Q: A lone arginine sits among the many acidic residues of this site on a GCN5 family acetyltransferase from Actinomycetes, the target of a nanobody design.

The target sequence is: MERRTPPKVTVRPYRPEDWDAIARIHDIARLDELRCSVGLEAFLTLAETHEEEGLFDGDLWVAEADDGTGEGPQVAGFAAFADAELTWLYVDPARYRQGIGRILLGQVLSADDSARIECTVLAGNDHARALYESAGFTVVETKTGKLAGNERFAATGHVMEWHRP

The starting nanobody is: QVQLQESGGGLVQAGGSLRLSCAKSGRDSRRYSMGWFRQAPGKEREFVAAIGRIFGFVNYADSVKGRFTILRDKGMNTAYLQMNSLEPEDTAVYYCAAFDRDSDDEEDVDFWGQGTQVTVSS

The predicted pose of the binder on its target:
């Protein structure tokens, strides 16, 4: 059995050349999220939704992982933050359990000075909820409603808050 | 403090369509959910539709289901109300509303627009 070197993970601001990588990561990870919650009929690609949902309205951070293979760092995840809200957080599913989500979340919380930060998670996405709880977010509200464009199905989501000490 | 600016009202014949827009501005305005209420002459203001900030959940009054669609554009900080198959009973002043939490209750509205007149003629 060959022992692998742990990847080196760094976080930096988004660059335009990252677009294809973050779109791929979002689209793969979002399908898994929706399969466990509202179903695939609600799926929109990052390209279809990013302008209307404000991906570039605030901070956009990119995580890179370097496996030490000589191929250099590869985009492994991203997180977006605007107006005291963590609005996007996705990690490449092939890189789960490498701490990338926690590193991205740490960057968001350290780069902002808001007293209260909000995020959301759909019911059934227990991995994301556990990540947020481990960082000190708590559920403050649970909502059930119908999604625009797919109103035959109800979805349940948790609003979570983090408070700066 | 949040400011709301409606547009798109006017006169339309029965069976016609209009699209209302409401732009939010001001500090922290992006954290508010948006909705629409209306008030016909001599009647109390009533809920029409709302869209949640966070999940985009939609809610409609029974009288408009299937005819009206609420949409949003978070990048433009704007909500829209697409009104199709308009009837004379839809004649009212339409008010944009902003909520700190999702609601269909007038008492939960934090900020109101000035209103835009929609008149549906037979």
């Amino acid at each position: 059995m060959e022992r692998r070197t742990p990847p080196k993970v760094t976080v930096r601001p988004y660059r335009p050349e990252d677009w294809d990588a973050i779109a791929r990561i979002h689209d793969i990870a979002r399908l898994d999220e929706l399969r466990c919650s509202v179903g695939l009929e609600a799926f929109l690609t990052l390209a279809e939704t990013h302008e209307e949902e404000g991906l570039f309205d605030g901070d956009l951070w990119v995580a890179e992982a370097d496996d030490g293979t000589g191929e250099g760092p590869q985009v492994a995840g991203f997180a977006a933050f605007a107006d005291a809200e963590l609005t996007w957080l996705y990690v490449d599913p092939a890189r789960y359990r490498q701490g990338i989500g926690r590193i991205l979340l740490g960057q968001v919380l350290s780069a902002d000075d808001s007293a209260r930060i909000e995020c959301t998670v759909l019911a059934g996405n227990d991995h994301a909820r556990a990540l947020y709880e481990s960082a000190g977010f708590t559920v403050v509200e649970t909502k059930t409603g119908k999604l625009a464009g797919n109103e035959r199905f109800a979805a349940t989501g948790h609003v979570m808050e983090w408070h700066r000490p | 403090q949040v400011q709301l600016q409606e547009s798109g009202g006017g006169l339309v014949q029965a069976g016609g369509s209009l699209r209302l827009s409401c732009a939010k501005s001001g500090r922290d305005s992006r954290r508010y959910s948006m909705g629409w209420f209306r008030q016909a002459p001599g009647k109390e203001r009533e809920f029409v539709a709302a869209i949640g900030r966070i999940f985009g959940f939609v809610n409609y009054a029974d009288s408009v289901k299937g005819r009206f669609t609420i949409l949003r554009d978070k990048g433009m900080n704007t909500a829209y109300l697409q009104m199709n198959s308009l009837e004379p009973e839809d004649t009212a002043v339409y008010y944009c509303a902003a909520f700190d939490r999702d609601s269909d209750d007038e008492e939960d509205v934090d900020f109101w627009g000035q209103g835009t007149q929609v008149t549906v003629s037979s």

How are its mutants judged?

A: Both structures and outcomes are computed, with modelled interfaces scored in place of measurements. Each mutant is compared with the parent, the best design so far. All mutations are in the nanobody, numbered sequentially along the chain.

Q: What happens with Arg31 to Phe in CDR1 and Phe57 to Asn in CDR2?

A: Predicted affinity is much lower, and no reliable pose emerges. Arg31 lies near the target's like-charged Arg116, while Phe57 rests against target Lys143, Thr144, Gly145, Leu147 and Ala155. Small, polar Asn may cover that surface poorly, though either mutation could be responsible.

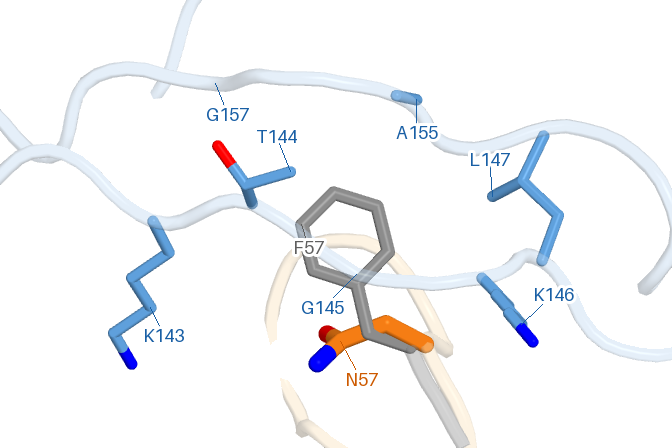
Phe57 to Asn is overlaid on the parent's pose near target Lys143 and Leu147, with the old side chain gray, the new one orange and target residues blue. Here and below, any dashes link polar atoms that lie close in one sampled model; the text counts only contacts that most of the models share.

Q: And Asp110 to Lys, in CDR3?

A: It is predicted to destabilize the complex severely, leaving the pose uncertain. Asp110 has no steady contact with the target, so the contacts do not explain this.

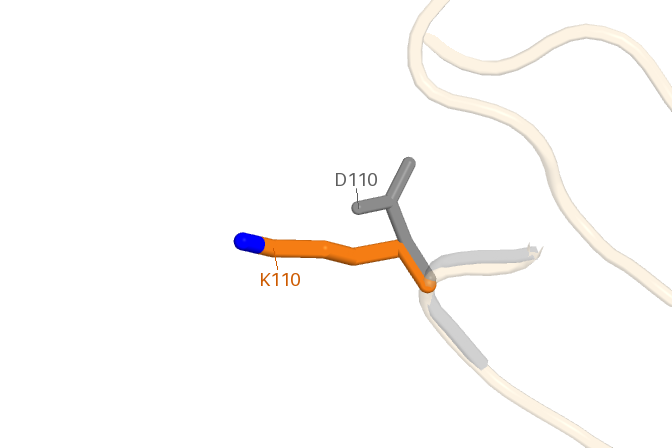
Asp110 to Lys is overlaid on the parent's pose, with no target residue close enough to draw.

Q: What about Arg53 to Ser and Phe57 to Ser in CDR2, with Arg101 to His and Asp102 to Thr in CDR3?

A: Predicted binding is far weaker, with no dependable pose. In the parent, Arg53 forms salt bridges with target Glu85 and Glu118, Arg101 with target Glu141, and Asp102 with target Lys143. Removing those charges along with the Phe57 ring probably takes away too much support.

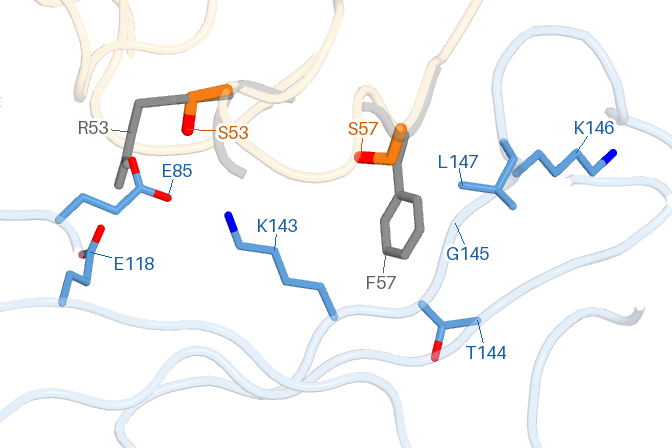
Phe57 to Ser and Arg53 to Ser are overlaid on the parent's pose near target Glu85, Glu118 and Lys143.

Q: How do Arg30 to Lys, Arg53 to Pro, Ile54 to Val and Phe57 to Glu fare?

A: This mutant is far inferior by the score and cannot be placed confidently. The parent's Arg30 pairs with target Asp57 and Asp83, and its Ile54 touches target Thr120 and Val159. Val offers less surface, Pro cannot replace Arg53's salt bridges, and Glu puts a charge where a ring lay. Any of these could contribute.

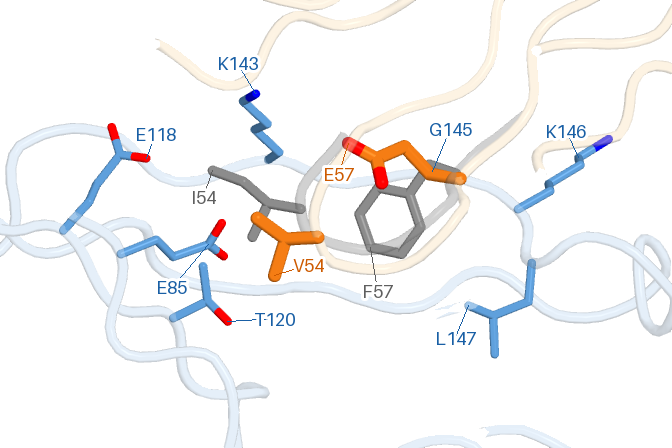
Phe57 to Glu and Ile54 to Val are overlaid on the parent's pose near target Thr120, Lys143 and Leu147.

Q: Suppose Arg30 to Lys comes with Arg101 to Ser?

A: The pair is expected to hurt, and the pose is unresolved. Lys retains the charge that faces target Asp57 and Asp83, but Ser cannot keep the salt bridge to target Glu141, a possible cost.

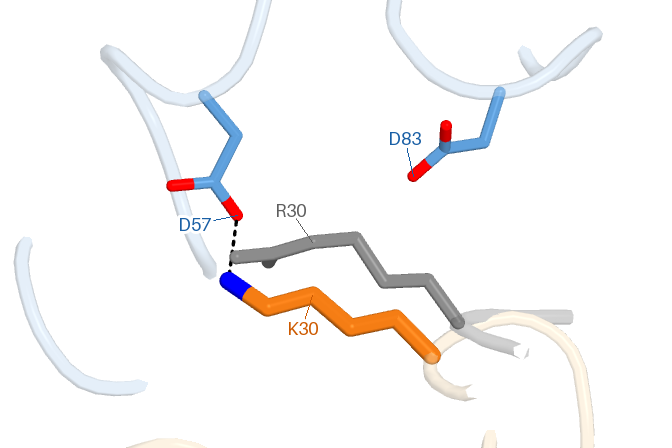
Arg30 to Lys is shown with target Asp57 and Asp83.

Q: What of Arg30 to Lys, Arg31 to Lys, Gly56 to Thr and Asp102 to Asn?

A: Predicted affinity is lower, again without a trustworthy pose. Both lysines preserve charge, whereas Asn gives up the salt bridge to target Lys143. Gly56 only grazes target Lys146, Leu147 and Ala148, and Thr might alter the loop there. The effects cannot be separated.

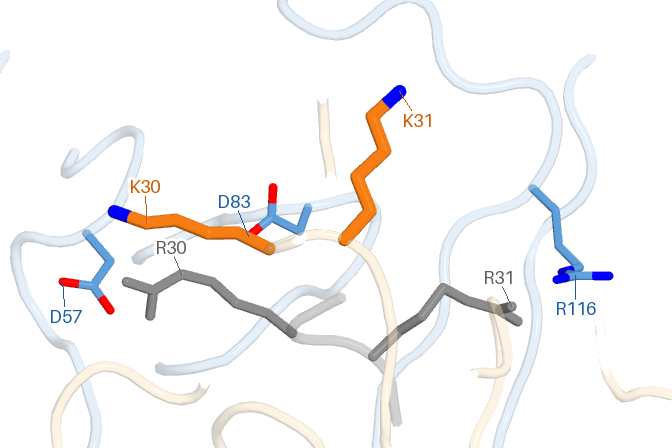
Arg30 to Lys and Arg31 to Lys are shown with target Asp57, Asp83 and Arg116.

Q: And Arg31 to Tyr, Phe55 to Trp, Gly56 to Ile and Phe57 to Asp?

A: They are predicted to destabilize the complex greatly, and no clear pose forms. Phe55 lies against target Thr120, Val121, Leu122 and Gly157, where Trp may fit differently. This is also another polar replacement for Phe57, hinting that the position suits a nonpolar side chain, although other mutations always accompany the change.

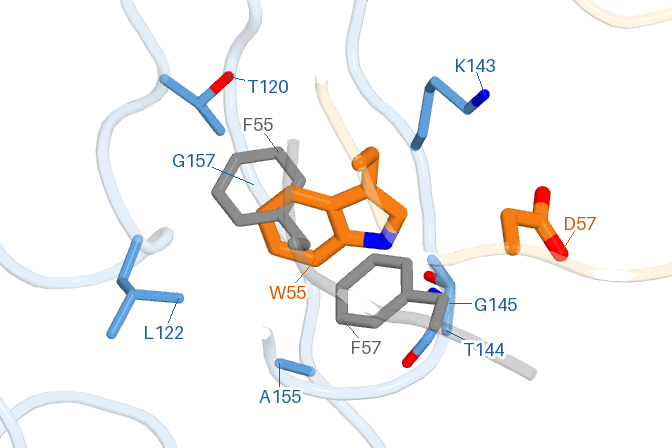
Phe55 to Trp and Phe57 to Asp are shown with target Thr120, Leu122, Lys143 and Ala155.

Q: What comes of Arg30 to Lys, Ile54 to Tyr, Phe57 to Leu and Asp102 to Asn?

A: Predicted binding is stronger, making this the new parent. The pose shifts. Tyr54 leaves the isoleucine's patch to lie against target Gly54, Asp57, Ala82, Asp83, Glu85 and Thr87, hydrogen bonding to both aspartates. A ring with a hydroxyl seems well suited to this acidic surface.

Leu57 still touches target Lys143, Gly145 and Leu147, and Asn102 trades the Lys143 salt bridge for a hydrogen bond to target Glu118. Lys30 keeps only a contact with target Asp83, and Arg72 and Arg101 lose their salt bridges. No single mutation can take the credit.

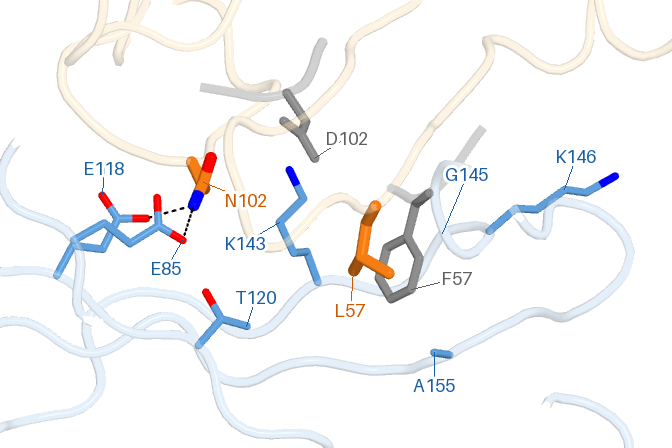
Phe57 to Leu and Asp102 to Asn are shown with target Glu118, Lys143 and Gly145.

Q: What does Asp100 to Ser do in CDR3?

A: It is expected to hurt. Asp100 forms a salt bridge with target Arg116, the site's lone arginine, while Ser makes only a backbone hydrogen bond to it. The lost charge pairing is the likely cost.

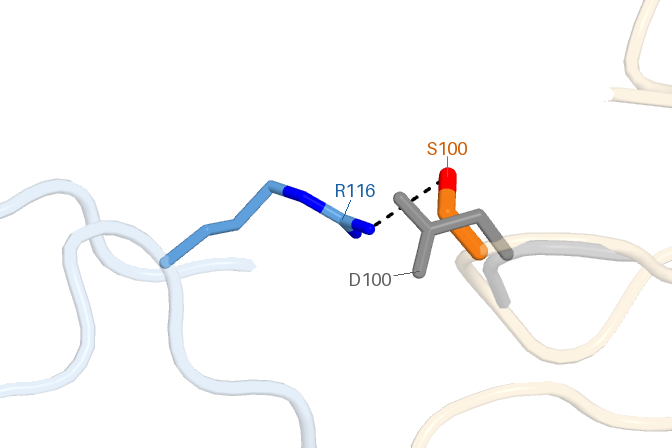
Asp100 to Ser is shown with target Arg116.

Q: And Phe55 to His?

A: Predicted affinity is higher, and His55 is carried forward. Phe touches target Thr120 and Leu122, with a backbone hydrogen bond to Glu85. His instead meets target Glu53, Thr87 and Trp88, with hydrogen bonds involving the backbone at Glu53 and Thr87. Its polar ring plausibly suits these neighbours. The nanobody's Arg72 also regains its salt bridge to target Glu53.

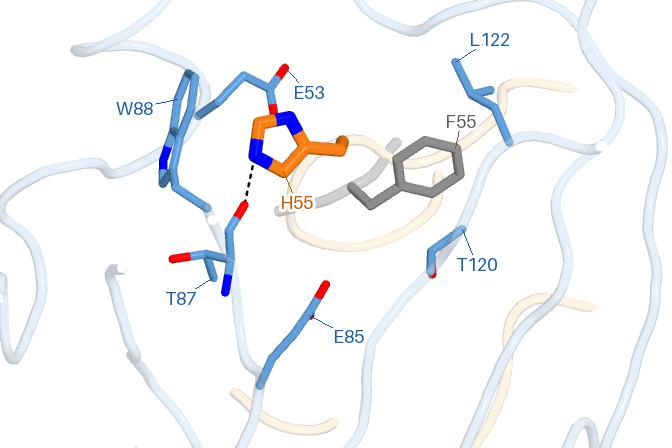
Phe55 to His is shown with target Glu53, Thr87, Trp88, Thr120 and Leu122.

Q: How about Gly56 to Phe?

A: Predicted binding is much weaker. The backbone hydrogen bond to target Ala148 survives and the ring reaches target Lys143, but Lys30, Ile51 and Lys74 lose contact with target Asp83, Ala148 and Glu52, respectively. In this setting, the ring may disturb the wider fit.

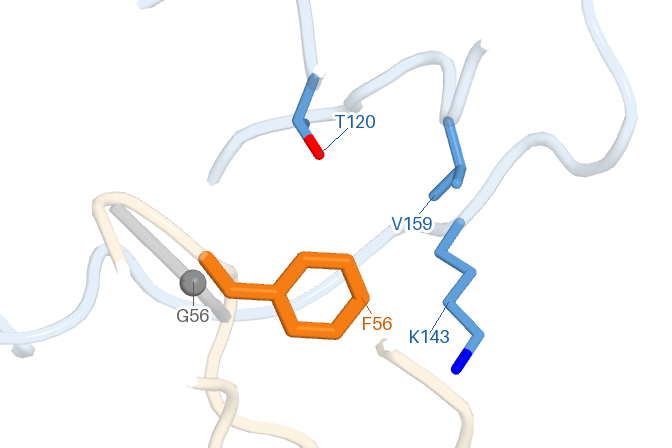
Gly56 to Phe is shown with target Thr120, Lys143 and Val159.

Q: What if Gly56 to Phe is paired with Asp104 to Trp in CDR3?

A: The pair is predicted to stabilize the complex and becomes the parent. Phe56 now lies against target Thr120, Gly157 and Val159, keeping the Ala148 bond. Trp104 rests on target Lys143, which Asp104 hardly reaches. Arg31 gains a salt bridge to target Asp57, though Tyr54 loses its hydrogen bond there.

Trp104 is the only difference from the previous mutant, so it may steer Phe56 toward a better nonpolar seat. Its effect without Phe56 is unknown.

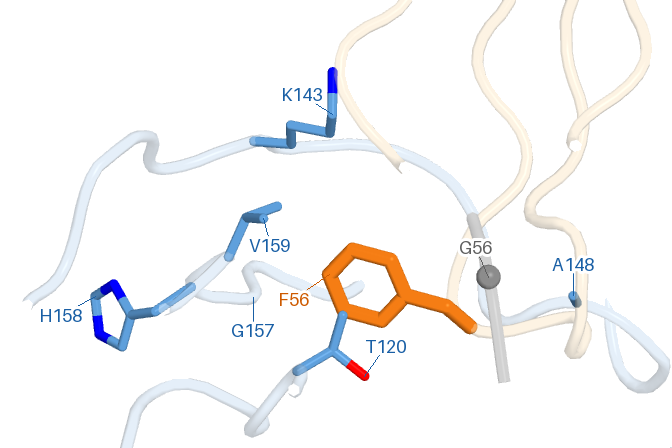
Gly56 to Phe is shown with target Thr120, Ala148, Gly157 and Val159.

Q: What about His55 to Phe, Phe56 to Gly, Val58 to Ile and Trp104 to Asp?

A: Predicted affinity is far lower. Ile58 keeps the valine's contacts with target Lys146, Ala148 and Glu151, and the other mutations undo the recent gains. Phe55 returns to target Thr120 and Leu122, while Gly56 has no ring to cover target Val159. Asp104 pairs with target Lys143 but sits near like-charged Glu141. Arg31 also loses its salt bridge.

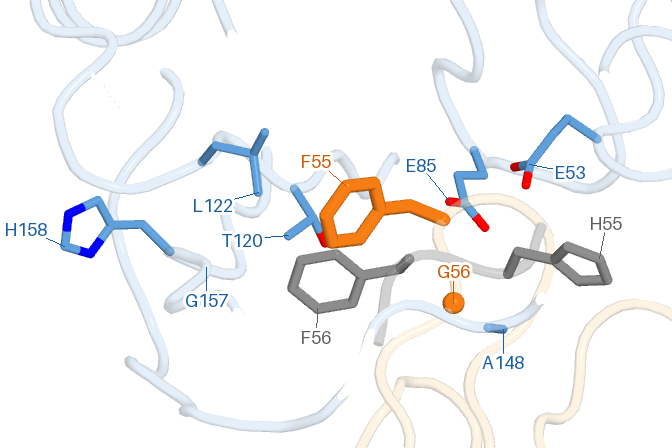
Phe56 to Gly and His55 to Phe are shown with target Glu53, Thr120, Leu122 and Gly157.

Q: And Ser29 to Pro, in CDR1?

A: Predicted binding is essentially unchanged, so the parent stays. Neither residue touches the target steadily, and the loop appears to tolerate proline.

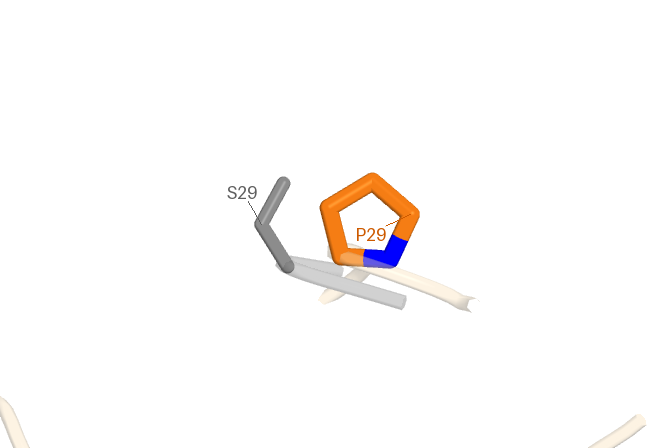
Ser29 to Pro is shown with no target residue close enough to draw.

Q: How do Tyr54 to Met and Phe56 to Gln fare?

A: By the score, the mutant is far inferior. Met touches only target Glu85 and Thr87, losing the tyrosine's broad contact and its hydrogen bond to target Asp83. Gln keeps the backbone bond to target Ala148 but leaves Thr120, Gly157 and Val159. Asn102 also loses its hydrogen bonds to target Glu118 and Lys143. One or both rings probably matter.

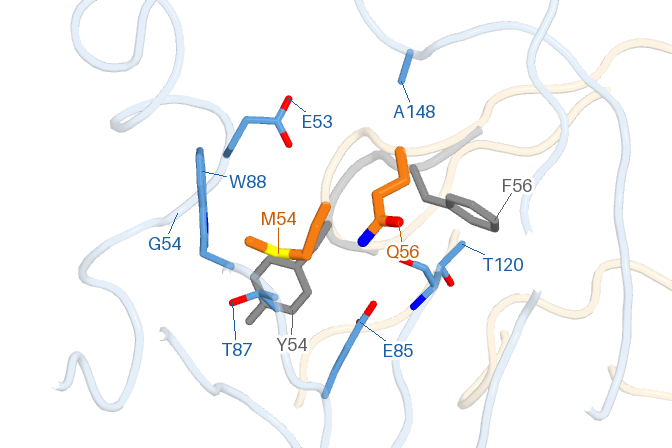
Phe56 to Gln and Tyr54 to Met are shown with target Glu85, Thr87, Thr120 and Ala148.

Q: What of Asp28 to Ser and Arg31 to Lys in CDR1, with Asp105 to Gly and Glu106 to Thr in CDR3?

A: The set is expected to help and is kept. Lys31 retains the salt bridge to target Asp57 and the backbone bond to Asp83, but drops the arginine's bond to the Glu52 backbone. Asn59 and Arg72 gain hydrogen bonds to the target backbone at Thr144 and Glu52, respectively. The other mutated positions make no steady contact. Shedding their negative charges might ease repulsion from this acidic site, but that effect is not isolated.

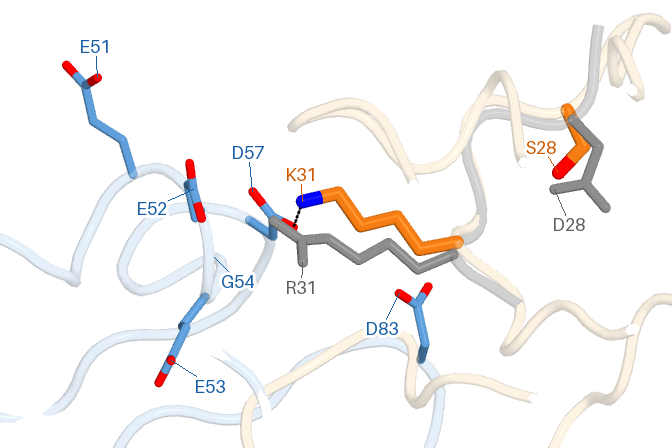
Arg31 to Lys and Asp28 to Ser are shown with target Glu52, Asp57 and Asp83.

Q: Which design is best overall?

A: That last mutant, with a confidently modelled interface and far stronger predicted binding than the start.

Its sequence is: QVQLQESGGGLVQAGGSLRLSCAKSGRSSKKYSMGWFRQAPGKEREFVAAIGRYHFLVNYADSVKGRFTILRDKGMNTAYLQMNSLEPEDTAVYYCAAFDRNSWGTEDVDFWGQGTQVTVSS

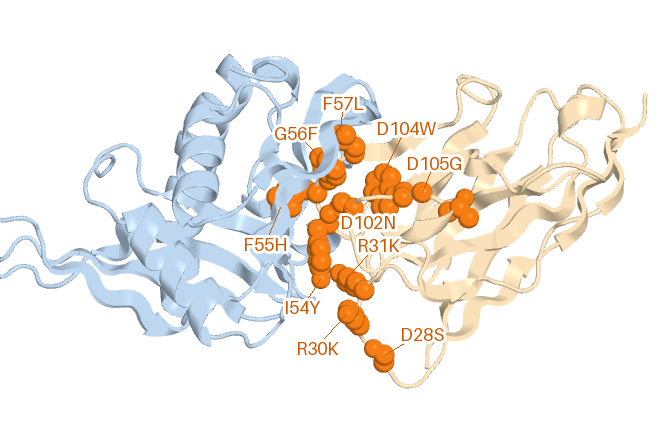
The final complex shows the target in pale blue and the nanobody in pale orange, with side chains that differ from the start as orange spheres.

Q: What does this target want from a binder?

A: The predictions favor an interface centred on CDR2: a hydrogen-bonding aromatic at 54 for target Asp57 and Asp83, a polar ring at 55, and a nonpolar side chain at 57 beside target Lys143. Phe56 suits target Thr120 and Val159 when Trp104 accompanies it, and the backbones of nanobody residues 56 and 58 bond to target Ala148 and Lys146.

Positive side chains at 31 and 53 meet target Asp57 and Glu85, and neutral Asn102 bonds to target Glu118. Asp is preferred over Ser at 100, near target Arg116, although the final model shows only a backbone bond there.

The predictions argue against Lys110, Phe56 without Trp104, and replacing the rings at 54 and 56 together. Polar residues at 57 and loss of Arg53 also look risky, though that evidence comes only from combined mutations.